# Designing a minibinder against an archaeal OsmC family peroxiredoxin

The target was an OsmC family peroxiredoxin from a Candidatus Bathyarchaeota archaeon.

Target sequence: MDGGNQFLAEKIFVYRSKVNWKKEKIGILVFEEKPEIVFTIPKEFGGEENFLTPEDLFLASINACVLTSFLYFSKIFQLKILSYTSTAEGTIKKVGEPYVFTEVNIKPIIEVETKEEKEKAVKVMETAKKHCVVSKSVEGKVNVIIQPTIRIRGE

Starting binder: NNYEEEVEREVEEMLGMGFLENELEYAIEVLEELVEEAEDAGDEEDTKMYRMRLEVVEKVYERIQ

Modelled complex:
Amino acid sequence: MDGGNQFLAEKIFVYRSKVNWKKEKIGILVFEEKPEIVFTIPKEFGGEENFLTPEDLFLASINACVLTSFLYFSKIFQLKILSYTSTAEGTIKKVGEPYVFTEVNIKPIIEVETKEEKEKAVKVMETAKKHCVVSKSVEGKVNVIIQPTIRIRGE
Amino acid sequence: NNYEEEVEREVEEMLGMGFLENELEYAIEVLEELVEEAEDAGDEEDTKMYRMRLEVVEKVYERIQ
Repeated sequence: MDGGNQFLAEKIFVYRSKVNWKKEKIGILVFEEKPEIVFTIPKEFGGEENFLTPEDLFLASINACVLTSFLYFSKIFQLKILSYTSTAEGTIKKVGEPYVFTEVNIKPIIEVETKEEKEKAVKVMETAKKHCVVSKSVEGKVNVIIQPTIRIRGE
Repeated sequence: NNYEEEVEREVEEMLGMGFLENELEYAIEVLEELVEEAEDAGDEEDTKMYRMRLEVVEKVYERIQ
């Protein structure tokens, strides 16, 4: 099969971030034309409480990616949802020398109007799981588990 | 028929959503993969759904050219 396997164009997307040391253990992430993020090292390693950490950002990036992938495919499948909320938990264990993430559990709760929309949302979530860039980027290293609950309003 | 009417209705709605060319190109690639996977699995219901979605997206892509 020759003609079905040719891709004539490869698209490459580049993302950039900058970090500036602020003081002590506090850094600032800077992105062009975007809000800054203040962060520190994790408290279990001597960081200050009440700041985000690299671990929080890693977990949040996966949790957010599931949402954005779901929204993208929702538009493609013309799925209408009433709400989307997701909590995420990340587990860090010592594997060999360093502590690493071993598991990320994402629990979306999605509300839809009808049974038809619920059935569509199941398929949209399955598609989103397969094509979530951030989640796929860590596949094979971190066990990313996505456990959606899809509810029909009033049930 | 109802199928053709539904496809055209969804094309009109999607045209109003402001999709970018690259968004539609990526969606076509994903939908083609989903159709093939569903066909290989013998899943007639999913094959029908993904093919209809693919047709809608392809028509939108053509109309914004």

Every structure and binding effect here was predicted by computer, not measured.

## Around the target's Phe77 and Tyr72

We began with Met49Phe and Arg53Asn, in the binder's third helix. Met49 lay against the target's Lys123. Arg53 rested on Ile76 and Phe77, hydrogen bonding to Gln78 and the Ile76 backbone. From what the model said, the pair likely had no effect on binding, so the starting design remained the incumbent. Phe49 reached Phe77, Lys120 and Lys123, while Asn53 kept only Phe77. A gain may have offset a loss.

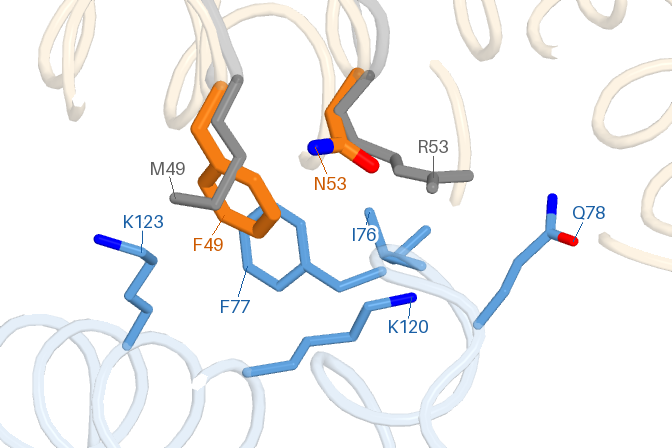
Met49Phe and Arg53Asn beside the target's Ile76, Phe77, Gln78, Lys120 and Lys123, with old side chains gray, new ones orange and target residues blue. Only one of the repeated predictions is pictured each time, with dashes for its possible hydrogen bonds; the text goes by what most predictions agree on, which may be fewer bonds.

Next came Leu34Tyr, in the second helix, where leucine grazed the target's Phe77, Thr127 and Lys130. The change seemed to hurt predicted binding badly. The model could not place this variant reliably, so we can only guess that the larger, more polar ring did not fit.

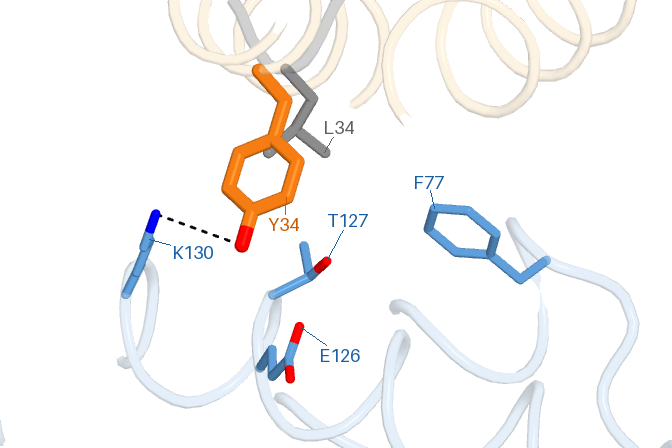
Leu34Tyr near the target's Phe77, Thr127 and Lys130.

Round three combined Phe19Tyr and Tyr50Gln. Phe19, in a binder loop, leaned on the target's Lys75 and Ile76, and Tyr50 on Phe77. Had these edits been adopted, the target would be expected to be held more weakly. No trustworthy pose emerged. Both edits made a packing side chain more polar, and either could have been responsible.

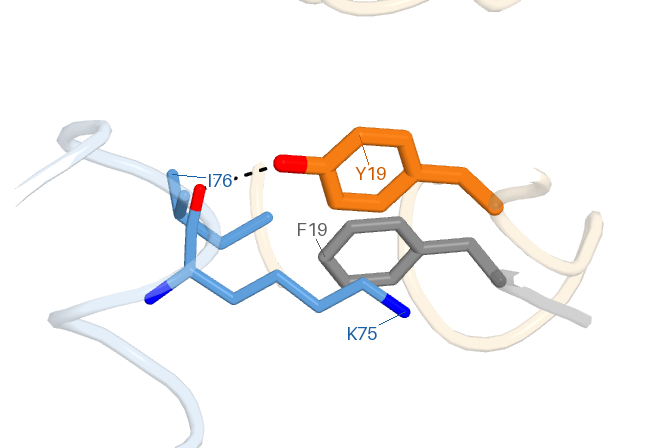
Phe19Tyr beside the target's Lys75 and Ile76.

Glu23Asp shortened a second-helix residue that lay against the target's Tyr72 and made a backbone hydrogen bond with it. Within the binder, this change decreased predicted affinity. Asp23 still bonded to Tyr72 and also touched Phe73, but the whole pose shifted. New bonds formed elsewhere, while binder Glu13 and Asn22 lost theirs to Gln78 and Lys11. Perhaps the shorter acid favored a poorer seating.

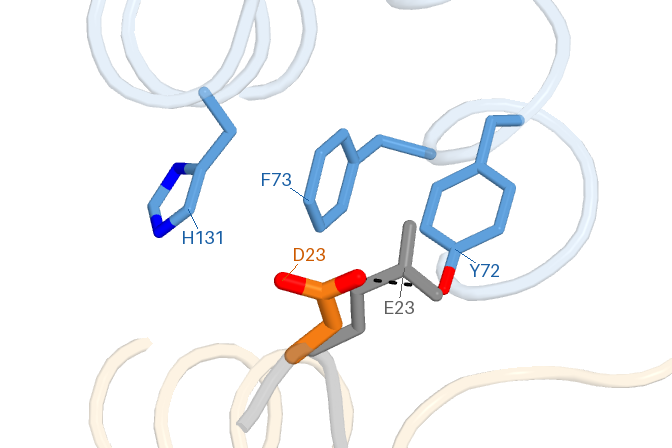
Glu23Asp by the target's Tyr72, Phe73 and His131, with the old binder superimposed on the new pose.

## The target's Gln78, His131 and Lys11

Round five paired Asn22Gln with Arg53Asn. Asn22, in the second helix, hydrogen bonded to the target's Lys11, and Arg53 spanned Ile76 to Gln78. Applied to the incumbent, the pair disfavored binding in the model. Gln22 only brushed Lys11 and Phe13, and Asn53 again kept just Phe77. Both positions gave up hydrogen bonds, apparently with too little in return.

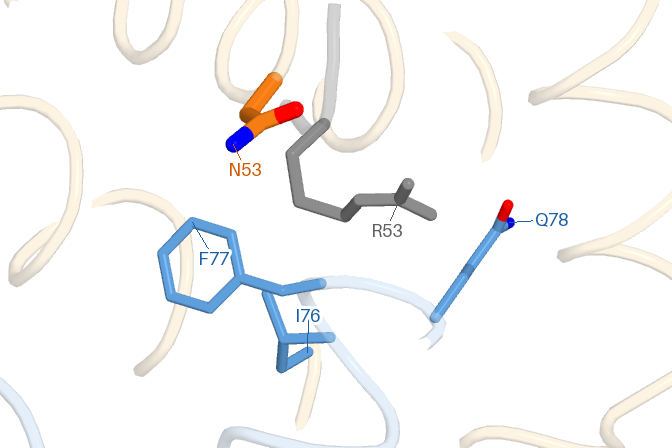
Arg53Asn beside the target's Ile76, Phe77 and Gln78.

Then Arg53Asp, at that same site, came with Glu10Met, in the first helix, where glutamate hardly reached the target's Gln78. By the model's account, binding was likely unchanged, and the incumbent stayed. Asp53 touched only Phe77, but Met10 settled against Gln78 with a backbone hydrogen bond. So the arginine was not indispensable, at least when other contacts could plausibly compensate.

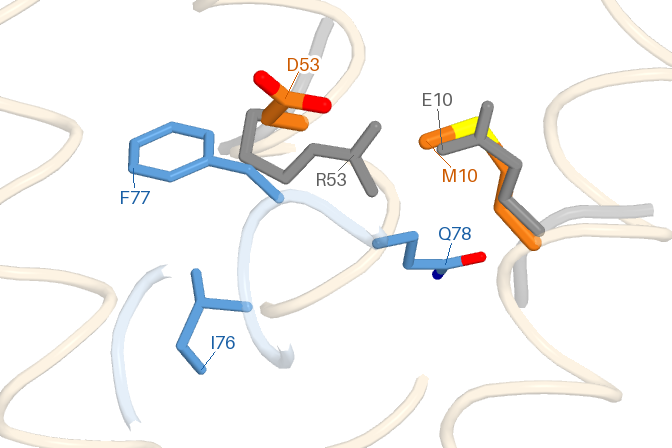
Glu10Met and Arg53Asp around the target's Ile76, Phe77 and Gln78.

Val30Ala altered a second-helix residue nestled against the target's Phe73 and His131. The change seemed to hurt modelled binding. Alanine touched the same rings, so the partners alone did not explain it. Most likely, a lone methyl group filled the space less well than branched valine.

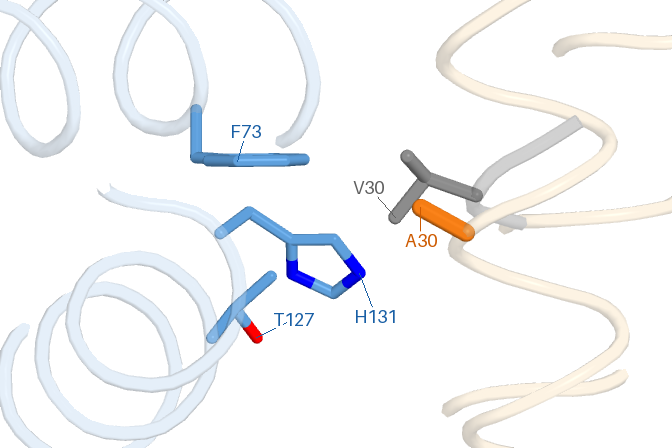
Val30Ala by the target's Phe73, Thr127 and His131.

Round eight brought Met14His and Glu33Thr. Met14, in the first helix, covered the target's Ile76 and Gln78, while Glu33 skimmed His131. With these edits adopted, the predicted hold would have been weaker. Thr33 made no lasting contact. His14 hydrogen bonded to Gln78 and the Ile76 backbone, and binder Arg53 lost those very bonds. Histidine may simply have competed for partners that were already satisfied.

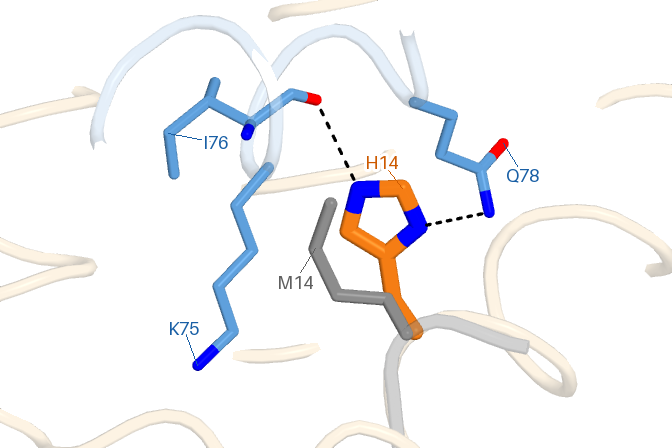
Met14His beside the target's Lys75, Ile76 and Gln78.

Met14Val and Asn22Trp revisited the methionine over the target's Ile76 and Gln78 and the asparagine bonded to Lys11. Together they left the binder's computed affinity about the same, and neither was kept. Trp22 lay across Lys11 and Phe13, but Val14 retained only Gln78. Binder Glu25 lost its salt bridge to Lys11, and Arg53 its bond to Gln78. Those losses may have cancelled any benefit from the ring.

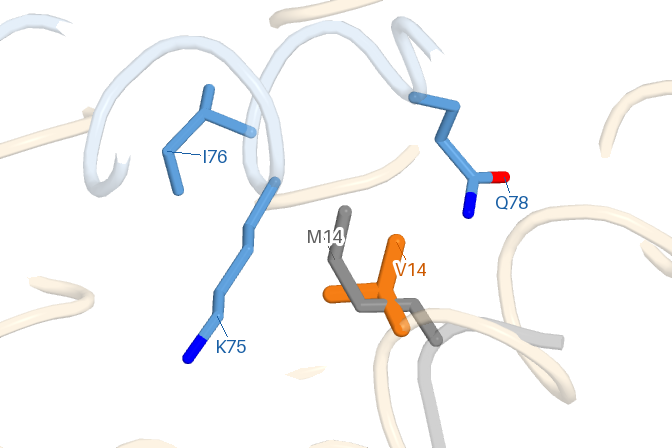
Meteringly close to the target's Lys75, Ile76 and Gln78, the Met14Val edit is shown.

Asn22Phe then replaced that Lys11 hydrogen bond partner with no accompanying edit. Applied to the incumbent, it favored predicted binding, and the variant became the new incumbent. Phe22 rested on the target's Lys11 and Phe13, and binder Phe19 picked up Tyr72, although Glu25 lost its salt bridge. Lysine has a long hydrocarbon stem, which with the neighboring phenylalanine probably offered a good surface for a nonpolar ring.

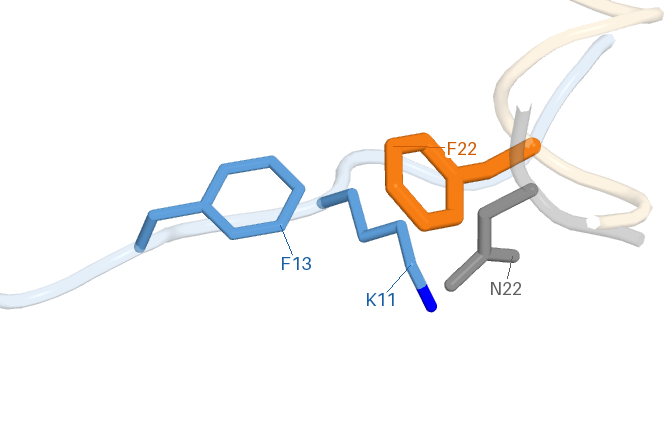
Asn22Phe against the target's Lys11 and Phe13.

## The binder's first and second helices

Round eleven introduced Glu29Thr and Leu31Thr. Glu29 was only just in touch with the target's Leu8, whereas Leu31 sat against Phe77. The model said the pair likely diminished binding sharply. Thr29 had no stable partner, Thr31 scarcely reached Phe77, and binder Glu13, Met14 and Arg53 lost contacts with Gln78. Losing leucine's nonpolar bulk was a plausible cause, though threonine also suits helices poorly, and neither edit was tried alone.

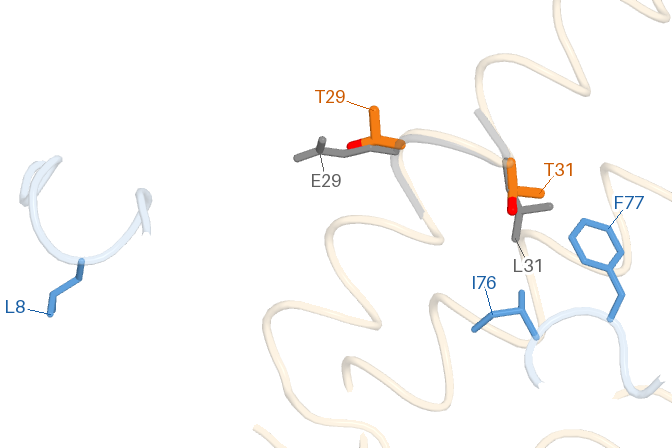
Glu29Thr and Leu31Thr near the target's Leu8, Ile76 and Phe77.

Met14Gly and Met17Leu changed the first helix, where Met14 lay on the target's Ile76 and Gln78, and Met17 on Lys75. The change seemed to help predicted binding, and both edits joined the incumbent. Gly14 made little contact with Gln78, and Leu17 stayed on Lys75. Elsewhere, binder Glu23 formed a salt bridge with Lys75 and Glu25 regained Lys11, while Glu13 traded its Gln78 hydrogen bond for packing. Less bulk may have let the helices resettle, but we could not divide the credit.

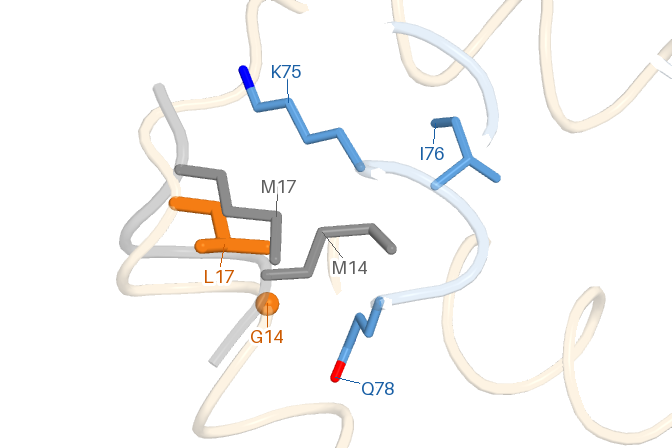
Met14Gly and Met17Leu beside the target's Lys75, Ile76 and Gln78.

Next were Glu33Leu and Leu34Asp. Glu33 lightly touched the target's His131, and Leu34 did the same with Thr127 and Lys130. Had they been adopted, the model expected the target to be held far more weakly. It found no dependable pose to explain why. With the earlier tyrosine, this hinted that position 34 preferred a moderate, nonpolar side chain, though Leu33 may have contributed.

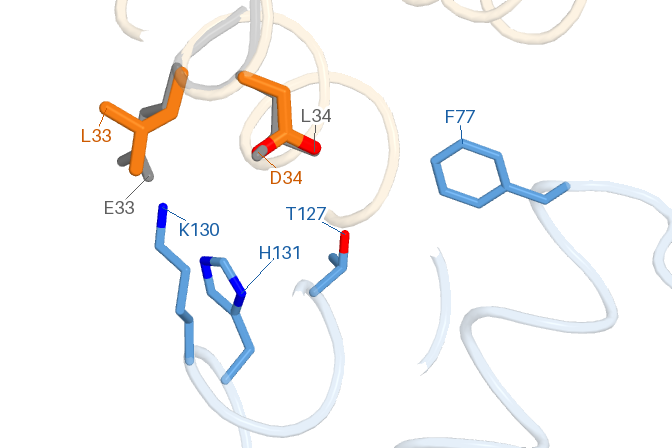
Glu33Leu and Leu34Asp near the target's Phe77, Thr127, Lys130 and His131, with the variant superimposed on the earlier design's pose.

Round fourteen combined Glu13Arg and Phe19Ile. Glu13 lay against the target's Gln78 and formed a salt bridge with Lys80, while Phe19 covered Lys75 and Ile76. These edits decreased the binder's predicted affinity. Arg13 hydrogen bonded to Gln78 but gave up the bridge, Ile19 kept the same partners, and binder Glu25 lost Lys11. A positive charge near Lys80, or thinner packing without the ring, could have accounted for it.

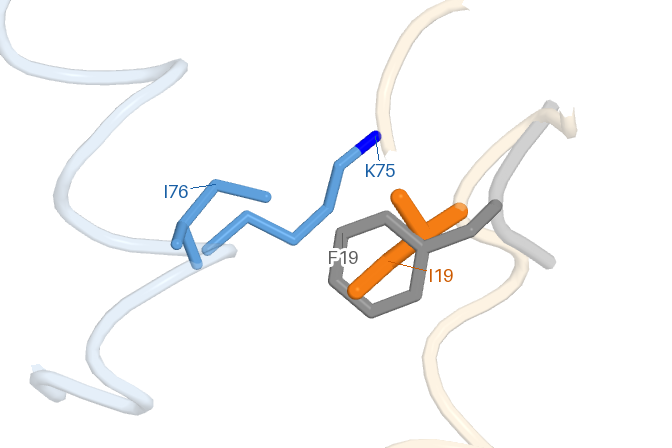
Phe19Ile beside the target's Lys75 and Ile76.

Glu13Tyr changed that same neighbor of the target's Gln78 and Lys80 on its own. Applied to the incumbent, it was binding-neutral in the model and was not kept. Tyr13 lay against Gln78 without the salt bridge. The bridge was apparently dispensable, so its loss alone was unlikely to explain the previous round.

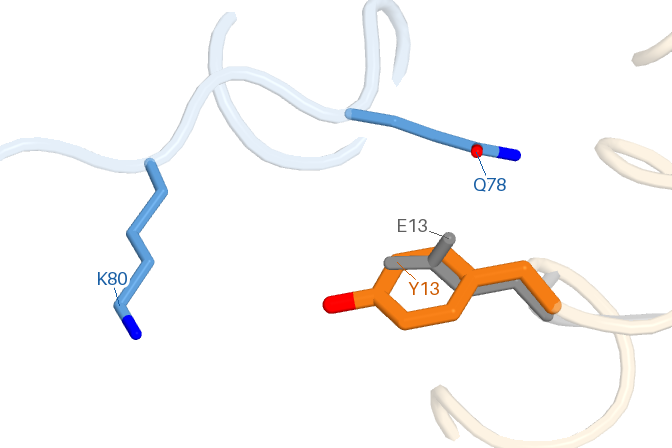
Glu13Tyr by the target's Gln78 and Lys80.

## The target's Lys120 and Lys123

Glu36Gln and Met49Phe followed. Glu36, in the second helix, had no consistent contact with the target, and Met49 rested on Lys123. From what the model said, the pair likely enhanced binding, and both were carried forward. Gln36 still had no steady partner, while Phe49 again reached Phe77, Lys120 and Lys123. This time binder Arg53 was present and gained hydrogen bonds to Gln78 and the Phe77 backbone, and Leu17 also reached Gln78. Broader aromatic packing was the natural inference, though removing a charge at 36 could also have mattered.

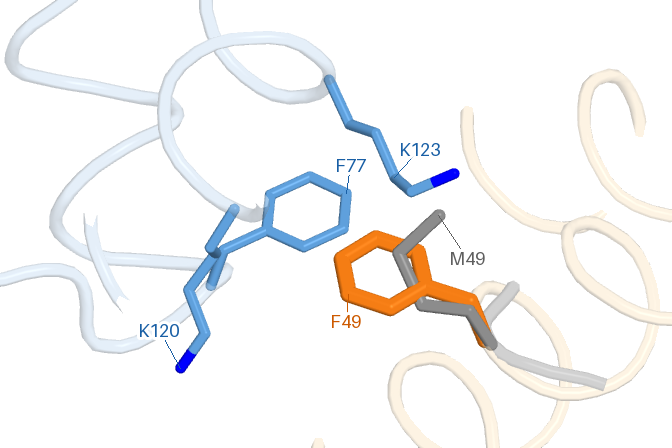
Met49Phe against the target's Phe77, Lys120 and Lys123.

## What this target wants

That variant was the best overall, carrying Met14Gly, Met17Leu, Asn22Phe, Glu36Gln and Met49Phe. It was predicted to bind far better than the start, with a confidently modelled interface.

Final binder: NNYEEEVEREVEEGLGLGFLEFELEYAIEVLEELVQEAEDAGDEEDTKFYRMRLEVVEKVYERIQ

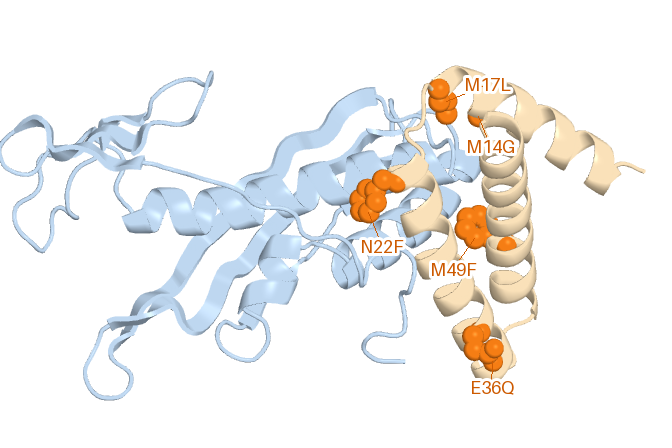
The whole final complex, with the target pale blue, the binder pale orange and side chains that differ from the start as orange spheres.

The predictions favored nonpolar cover over the target's exposed rings and lysine stems. At the center, binder Val30 met Phe73 and His131, while Leu31 and Tyr50 met Phe77. Leu17 and Phe19 covered Lys75, Tyr26 lay on Tyr72, and Leu34 on Thr127. Phenylalanine suited position 22, over Leu8, Lys11 and Phe13, and probably position 49, among Phe77, Lys120 and Lys123. Position 14 needed no large side chain, at least alongside Leu17.

Around this core, the favored design set acids against target lysines: Glu23 with Lys75, Glu37 with Lys130 and Asp46 with Lys123. Arg53 bonded to Gln78 and the nearby backbone, despite lying near the like-charged Lys120.

The predictions argued against shortening binder Val30 or Glu23, or putting tyrosine at 34. Less certainly, since these edits came in pairs, they discouraged replacing Phe19, making positions 31, 34 or 50 more polar, and adding a hydrogen bonding side chain at 14 that competes with Arg53.